A binding site made largely of β-strands poses a mixed chemical problem: exposed backbone needs hydrogen-bond partners, greasy side chains need cover, and nearby charges need water or a counter-charge. Here the site belongs to a DDE-type integrase/transposase/recombinase from Lactobacillaceae, possibly a single domain of it, and the binder is a nanobody. Every structure and every binding outcome described here is computed, not measured.

Target: HLHDLSGVWQTDITYIQLTNHKWVYLATVLDPEKRKVLGYKIGNTRTAELATSALQMALDKHRKPLIIHSDMGSQYTSAEFNIKCQNYGLKHSYSLKGHPYDNG

Starting nanobody: QVQLQESGGGLVQPGGSLRLSCAASGSTFNVKLMGWYRQPPGKQREWVATIFENILDLYADSVKGRFAISRDNAKNTVYLQMNDLKPEDTAVYYCNAQRRRSSSWGQGTQVTVSS

Here is the predicted structure of the unmutated complex.
């Protein structure tokens, strides 16, 4: 079936505050349909390498998706991240929130 | 807005155990990170443990192997099981719900480990 595609993975970087003046970044790769974290990486800087490391962990352990979805953060628009997507034949989809959200 | 209420603190001897609970109420939509922090006497609040979604648990090195975080989404409650407690674990423990733009904190529960 043409519609029996690999799933979509979501990737994002958030932070975990350690003290008032310190935090670390957590990059995650998530299967939203199964609600499962497939890969993650913790680091001191919010970089493309952090994002690609989390993605690599997921790819090492799970069948690759058709689509990787992220926001438009610089780590995800970077050449490093997108070259990795290309090397694995992954389509890179960006955030669905392209419009201002009016929440009164 | 998320409102958090911790419970389960108390006085315990070294080597003992306590289980902390954090009940979340209000709008819990899209809260991916829940965690525990502690503020020891005379020190800044420090990270203890985080649970991401219901499935990835992360720990500070000082508590790894002794503490376990878990989350019951049906009850909107996060737990911290604390085993092999040490005097250094004495602190006010705070629950945290972290959103993309903001954090919510509970009022804290006192844990005292003393012989």
């Amino acid at each position: 079936h043409l519609h029996d595609l690999s799933g979509v993975w979501q990737t994002d970087i958030t932070y975990i505050q350690l003290t008032n003046h310190k935090w670390v970044y957590l990059a995650t790769v998530l299967d939203p349909e199964k609600r499962k974290v497939l890969g993650y990486k913790i680091g001191n800087t919010r970089t493309a390498e952090l994002a690609t490391s989390a993605l690599q962990m997921a790819l090492d352990k799970h069948r690759k998706p058709l689509i990787i979805h992220s926001d438009m953060g610089s780590q995800y628009t970077s050449a490093e991240f997108n070259i990795k997507c290309q090397n694995y034949g992954l389509k890179h989809s960006y955030s669905l929130k392209g419009h201002p959200y009016d929440n009164g | 807005q998320v409102q958090l209420q911790e419970s389960g603190g108390g006085l315990v001897q070294p080597g003992g155990s306590l289980r902390l609970s954090c009940a979340a109420s209000g709008s819990t939509f899209n809260v991916k990170l829940m965690g525990w922090y502690r503020q020891p006497p005379g020190k800044q609040r420090e990270w203890v443990a985080t649970i991401f979604e219901n499935i990835l648990d992360l720990y500070a090195d000082s508590v790894k192997g002794r503490f376990a975080i878990s989350r019951d989404n049906a009850k909107n409650t996060v737990y911290l099981q604390m085993n092999d407690l040490k005097p250094e674990d004495t602190a006010v423990y705070y629950c945290n719900a972290q959103r993309r733009r903001s954090s919510s904190w509970g009022q804290g529960t006192q844990v005292t480990v003393s012989s």

Numbering is sequential along each chain, with no antibody scheme, and residues belong to the nanobody unless identified as the target's. In the starting model, framework residues Tyr37 and Trp47 hydrogen-bond to the backbone of target Gln17 and Leu18, respectively. CDR2 covers a hydrophobic patch around target Leu26, Val37 and Tyr40, while Arg100 in CDR3 forms salt bridges with target Asp12 and Asp71. Each design is made from the best design so far and compared with it.

The first design has isoleucine in place of Leu33, proline in place of Thr50 and phenylalanine in place of Leu56. The old residues rest against target Thr14, Ile16 and Tyr40, respectively. Predicted binding is reduced, and the model cannot place the nanobody reliably. Proline may distort the backbone, but any of these edits could be responsible.

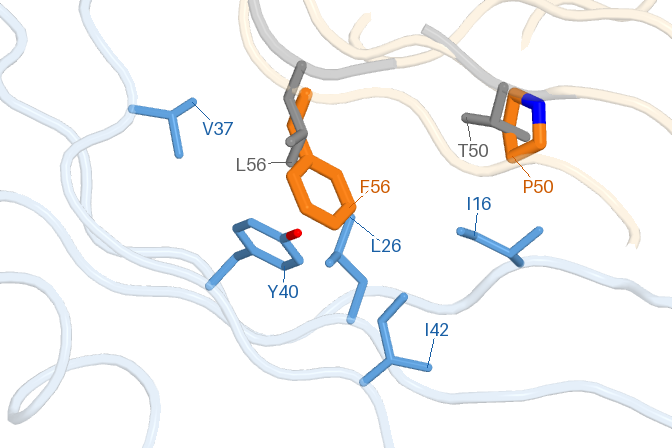
Phe56 and Pro50, laid onto the earlier pose near target Ile16 and Tyr40, with old side chains gray, new ones orange and target residues blue. These views use one predicted model apiece and draw its polar contacts as dashes; the text follows the consensus of the predictions, so the two can differ.

Next comes glycine in place of Gln98, a CDR3 residue that lies against target Tyr15 and hydrogen-bonds to its backbone. This design underperforms badly in silico, with no dependable docking arrangement. Glycine has no side chain to offer, and its flexibility may also loosen the loop.

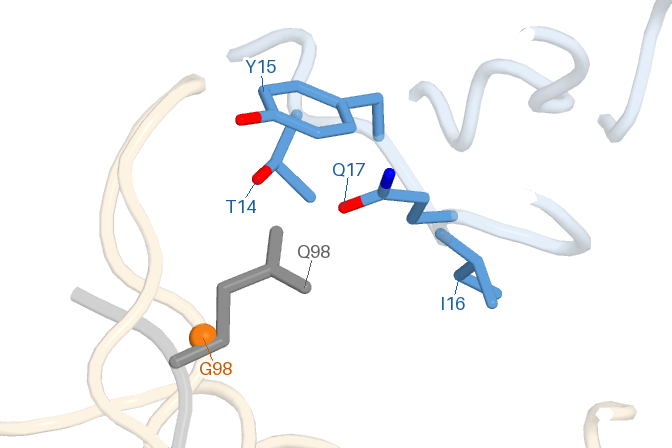
Glycine in place of Gln98, beside target Thr14 through Gln17.

Alanine in place of Leu33 shortens the CDR1 side chain that covers target Thr14. Predicted binding falls, and the nanobody's position becomes uncertain. A lone methyl group probably cannot span the gap that leucine fills.

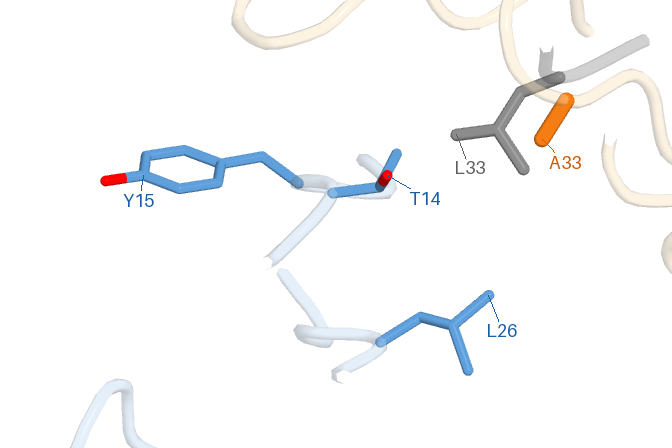
Alanine in place of Leu33, with target Thr14, Tyr15 and Leu26.

With phenylalanine in place of Gln98, an aromatic ring replaces the amide that bonds to the backbone of target Tyr15. The design underperforms in silico, though less than the glycine version. The ring still leans on that tyrosine but makes no hydrogen bond, suggesting that packing supplies only part of what glutamine contributes.

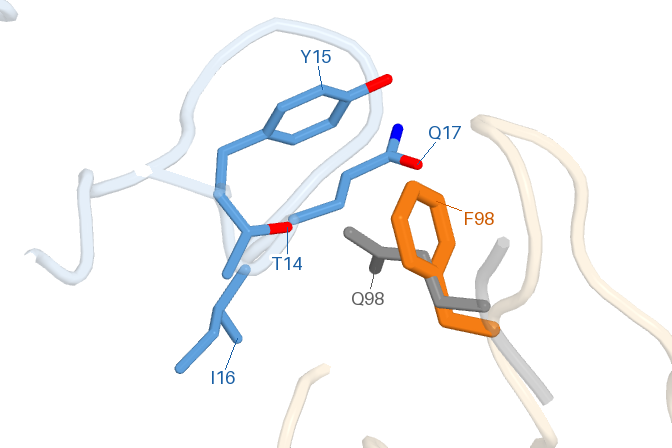
Phenylalanine in place of Gln98, near target Tyr15 and Gln17.

Another design combines glutamate in place of Ile55, which contacts target Lys36 and Val37, with valine in place of Leu58, which contacts target Leu26, Tyr40 and Ile42. Predicted binding drops sharply, and no trustworthy complex emerges. A charge beside the target's valine and a shorter reach into the hydrophobic patch are both plausible costs.

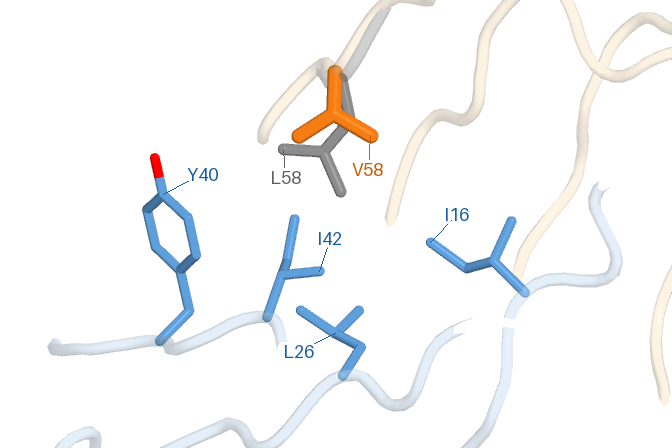
Valine in place of Leu58, superimposed on the earlier pose among target Leu26, Tyr40 and Ile42.

The next design has aspartate in place of Leu33, leucine in place of Glu53 and leucine in place of Ile55. Before the edits, these positions cover target Thr14, form a salt bridge with target Arg35, and touch target Lys36 and Val37, respectively. Predicted binding is reduced. Leu53 meets target Leu30 and Leu55 keeps the isoleucine's partners, but Asp33 only grazes the threonine, and Gln98 loses its hold on target Tyr15. The aspartate is a reasonable suspect, since alanine there also fares poorly.

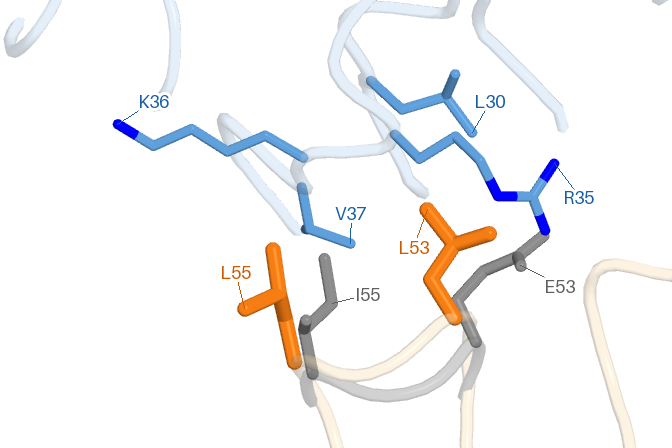
Leucines in place of Ile55 and Glu53, with target Leu30, Arg35, Lys36 and Val37.

Leucine in place of Thr50, asparagine in place of Phe52 and tryptophan in place of Gln98 are then tried together. Thr50 touches target Ile16, Phe52 sits among target Leu26, Thr28 and Val37, and Gln98 bonds to target Tyr15. The combination underperforms by a wide margin in silico and yields no reliable pose. It gives up both a well-packed ring and the glutamine amide, and either loss could matter.

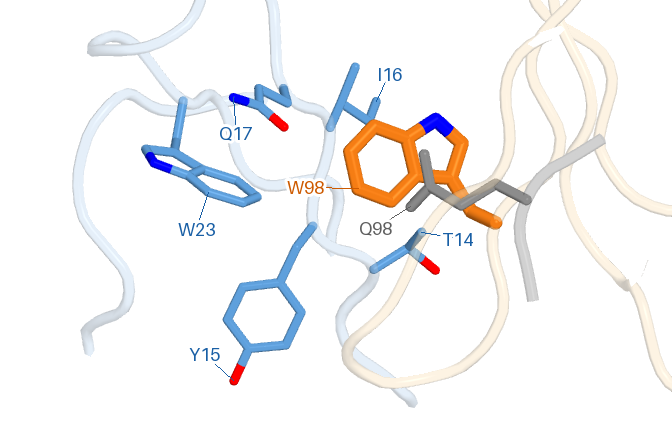
Tryptophan in place of Gln98, near target Tyr15, Gln17 and Trp23.

Leucine in place of Ile55 is now tested alone, at the CDR2 position touching target Lys36 and Val37. It outperforms the starting design in silico and is carried forward. Leu55 keeps both partners and adds target Arg35. Branching one carbon farther from the backbone probably lets it lie along the arginine's hydrocarbon stem.

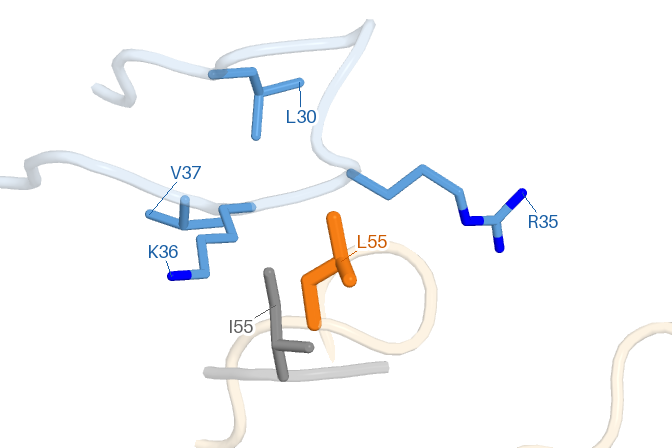
Leucine in place of Ile55, beside target Arg35, Lys36 and Val37.

The following design has tyrosine in place of Phe52, leucine in place of Glu53 and proline in place of Asp57. In the current model, Phe52 contacts target Thr28, Leu30 and Val37, Glu53 merely brushes target Leu30, and Asp57 has no consistent partner. Predicted binding is improved, and all three edits stay. Tyr52 nestles against target Leu26, Thr28 and Val37 and hydrogen-bonds to the threonine, while Leu53 packs against target Leu30. Pro57 remains out of contact but may stiffen the loop. The added hydrogen bond and nonpolar contact are plausible gains, though no edit can be credited separately.

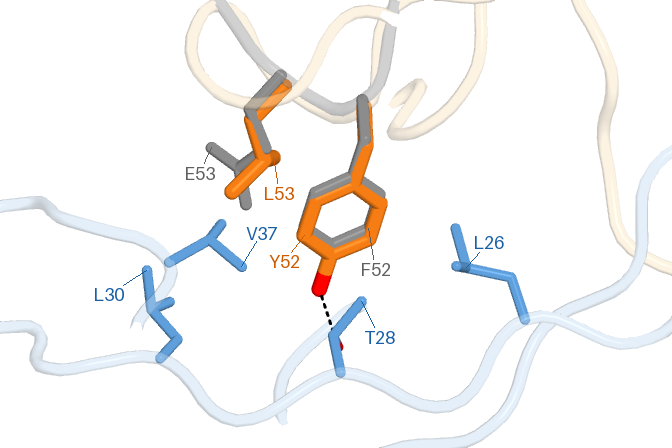
Tyrosine in place of Phe52 and leucine in place of Glu53, with target Leu26, Thr28, Leu30 and Val37.

Arginine in place of Lys32 comes with arginine in place of Leu58 and glycine in place of Ser103. Lys32 forms a salt bridge with target Asp12, Leu58 rests on target Leu26 and Ile42, and Ser103 skims target Gln17. Predicted binding is greatly reduced, and the docking is unresolved. Position 32 keeps its charge, so the new charge in the hydrophobic patch at 58 seems the likelier problem.

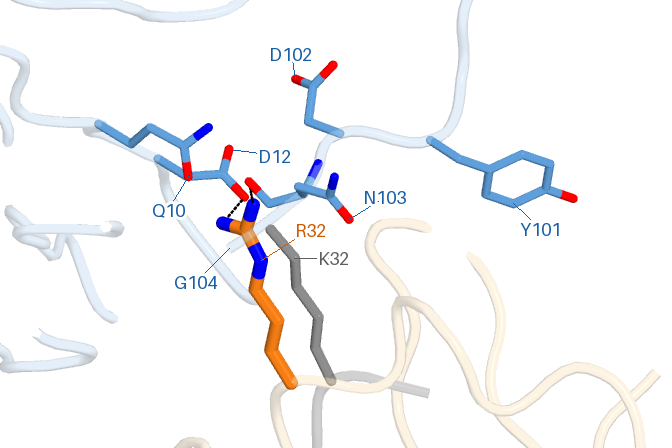
Arginine in place of Lys32, near target Gln10, Asp12 and Tyr101.

In CDR3, phenylalanine in place of Arg101 and methionine in place of Ser102 alter residues that only graze target Tyr15. Predicted binding is essentially unchanged, and the edits are not kept. Neither new side chain finds a stable contact, so the extra hydrophobic surface apparently goes unused.

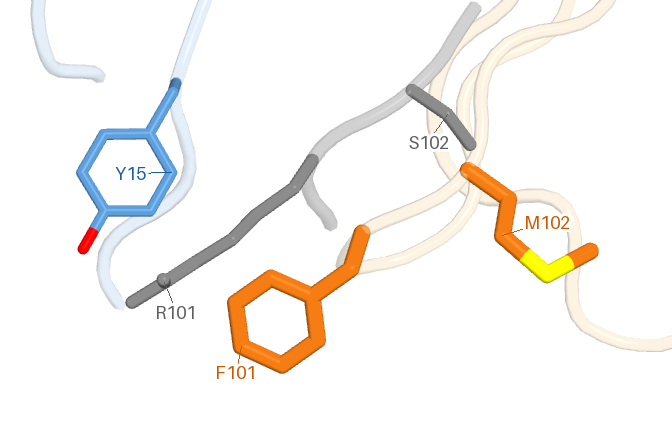
Phenylalanine in place of Arg101 and methionine in place of Ser102, with target Tyr15.

The next edits are histidine in place of Thr50, phenylalanine in place of Leu56 and aspartate in place of Ser102. Thr50 contacts target Ile16, Leu56 contacts target Val37 and Tyr40, and Ser102 brushes target Tyr15. The design underperforms heavily in silico. Phe56 keeps the leucine's partners, but His50 hardly reaches the isoleucine and Asp102 has no stable contact. Arg100 gains a salt bridge to target Asp71, while Lys32 loses its own, Tyr52 leaves target Leu26 and Leu55 leaves target Val37. The bulkier rings may be pushing CDR2 out of position.

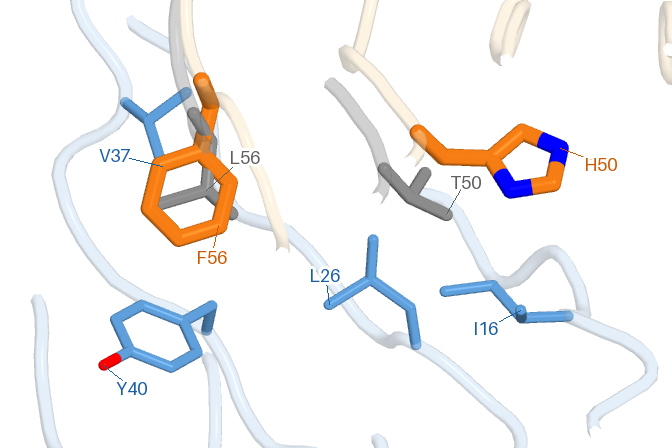
Phenylalanine in place of Leu56 and histidine in place of Thr50, near target Ile16, Val37 and Tyr40.

Serine in place of Leu55 is combined with isoleucine in place of Leu58 and glycine in place of Gln98. Leu55 spans target Arg35 to Val37, Leu58 touches target Leu26 and Ile42, and Gln98 here bonds to the backbone of target Tyr15 and Gln17. Predicted binding is reduced. Ile58 preserves its contacts, but Ser55 makes only glancing ones, Gly98 makes no steady ones and the Lys32 salt bridge disappears. Tyr52 picks up target Leu30 and Leu56 picks up target Leu26, which apparently cannot make up for the trimmed side chains.

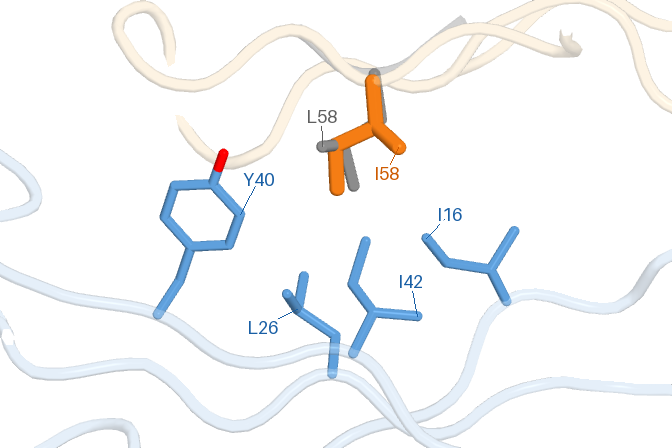
Isoleucine in place of Leu58, among target Ile16, Leu26, Tyr40 and Ile42.

Leucine in place of Phe29 and glutamine in place of Arg101 change a CDR1 residue with no regular target contact and a CDR3 residue that skims target Tyr15. The design roughly matches the best design so far in silico and is set aside. Leu29 stays out of contact and Gln101 skims the same tyrosine, consistent with both positions being peripheral.

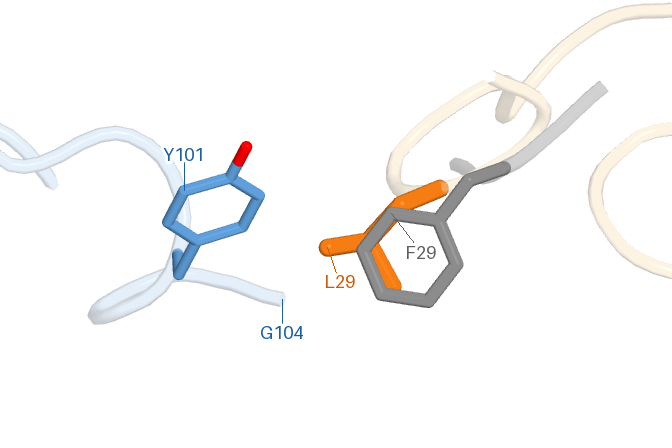
Leucine in place of Phe29, with target Tyr101 and Gly104.

Leucine in place of the nanobody's Thr28 is paired with glycine in place of Asn54, and neither old residue touches the target consistently. This design outperforms the best design so far in silico, so both edits are carried forward. The contacts do not explain why: the new residues also lack partners, Thr50 slips off target Ile16, and Leu55 slips off target Lys36. Glycine may ease the CDR2 turn, but that is conjecture.

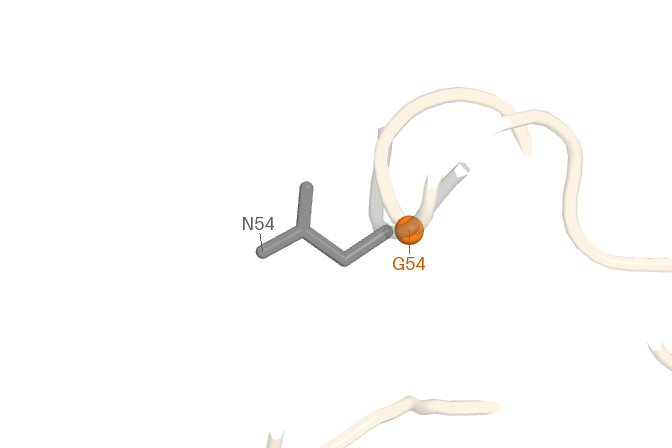
Glycine in place of Asn54, with no target residue near enough to be drawn.

Then come phenylalanine in place of Asn30, tyrosine in place of Leu58 and isoleucine in place of Arg100. Asn30 lightly touches target Pro100 and Tyr101, Leu58 sits against target Leu26, Tyr40 and Ile42, and Arg100 now only brushes target Tyr15. Predicted binding is much reduced, with no credible placement of the nanobody. Tyrosine may be too large for the space at 58, although the other edits could contribute.

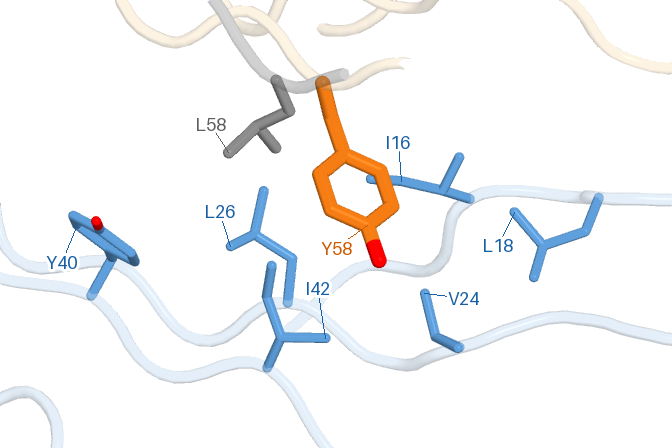
Tyrosine in place of Leu58, near target Ile16, Leu26, Tyr40 and Ile42.

Another design has glycine in place of Leu53, arginine in place of Leu56 and asparagine in place of Gln98. Leu53 now grazes target Leu30 and Arg35, Leu56 covers target Val37 and Tyr40, and Gln98 bonds to the backbone of target Tyr15. It underperforms severely in silico, and the model settles on no clear pose. Arginine brings charge to a greasy surface, and asparagine's shorter amide may fall short of the backbone.

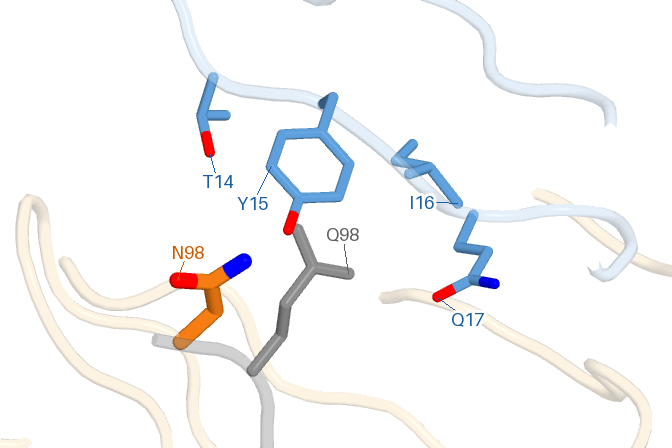
Asparagine in place of Gln98, beside target Thr14 through Gln17.

Isoleucine in place of Leu56 moves just one methyl group in the side chain lying on target Val37 and Tyr40. Predicted binding is sharply reduced. Ile56 keeps both partners, yet Leu33 loses target Thr14 and Leu55 loses target Arg35. Branching next to the backbone may shift the loop and with it the nanobody's seating, though the contact changes look modest for so large an effect.

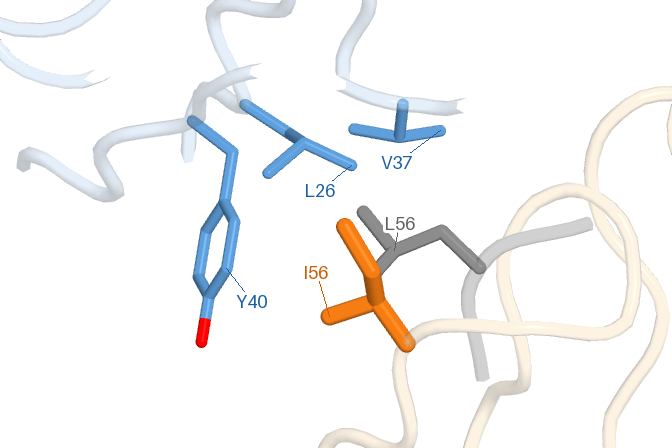
Isoleucine in place of Leu56, with target Leu26, Val37 and Tyr40.

Phenylalanine in place of Leu55 enlarges the residue that touches target Arg35 and Val37. The design underperforms in silico. The ring stays on the arginine but loses the valine, which suggests that a flat, rigid side chain cannot fit against both as leucine does.

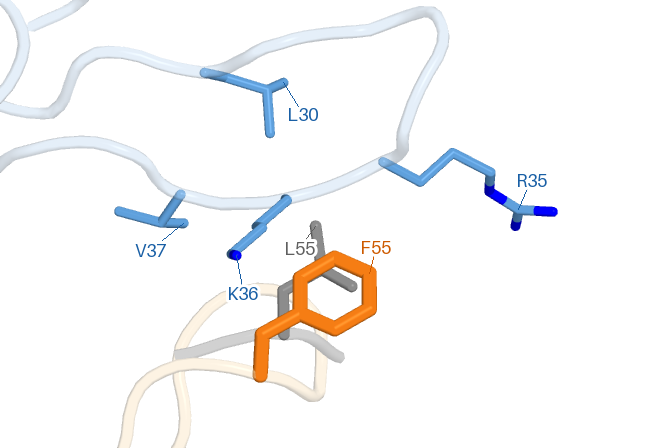
Phenylalanine in place of Leu55, near target Arg35 and Val37.

The best design overall therefore carries Leu28, Tyr52, Leu53, Gly54, Leu55 and Pro57. It far outperforms the starting nanobody in silico, and its interface is predicted with confidence.

Final nanobody: QVQLQESGGGLVQPGGSLRLSCAASGSLFNVKLMGWYRQPPGKQREWVATIYLGLLPLYADSVKGRFAISRDNAKNTVYLQMNDLKPEDTAVYYCNAQRRRSSSWGQGTQVTVSS

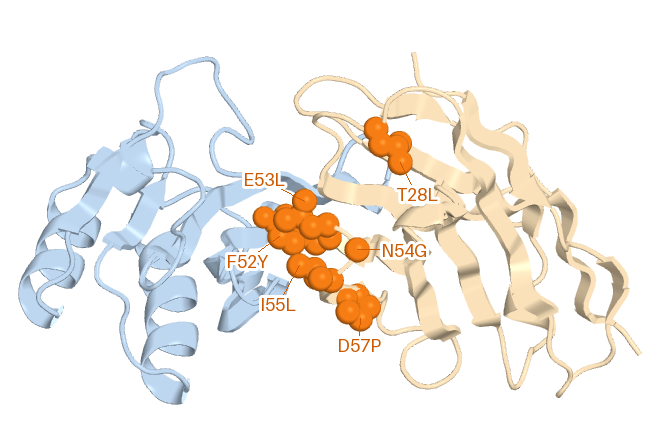
The whole final complex, with the target pale blue, the nanobody pale orange and side chains that differ from the start as orange spheres.

For this target, the predictions favor a binder that combines backbone hydrogen bonds with closely fitted hydrophobic packing. Along the strand from target Thr14 to Leu18, they favor leucine at 33 over the threonine and glutamine at 98, whose amide reaches the backbone of target Tyr15. Tyr37 and Trp47 continue that pairing, with Gln44 resting on target Thr19 and Lys32 countering target Asp12, although none of these is tested alone.

Across the hydrophobic patch, the favored arrangement is tyrosine at 52, packing and hydrogen-bonding at target Thr28, with leucines at 55, 56 and 58 covering target Arg35, Val37, Tyr40, Leu26 and Ile42. Shape matters as well as greasiness, since leucine beats isoleucine in silico at both 55 and 56, and beats phenylalanine at 55. The predictions argue against shrinking Leu33 or replacing Gln98 and, on the weaker evidence of combined edits, against charges on the patch or bulky rings at 50, 56 and 58. The substitutions tried together at 101 and 102, or at 29 and 101, leave predicted binding about where it was.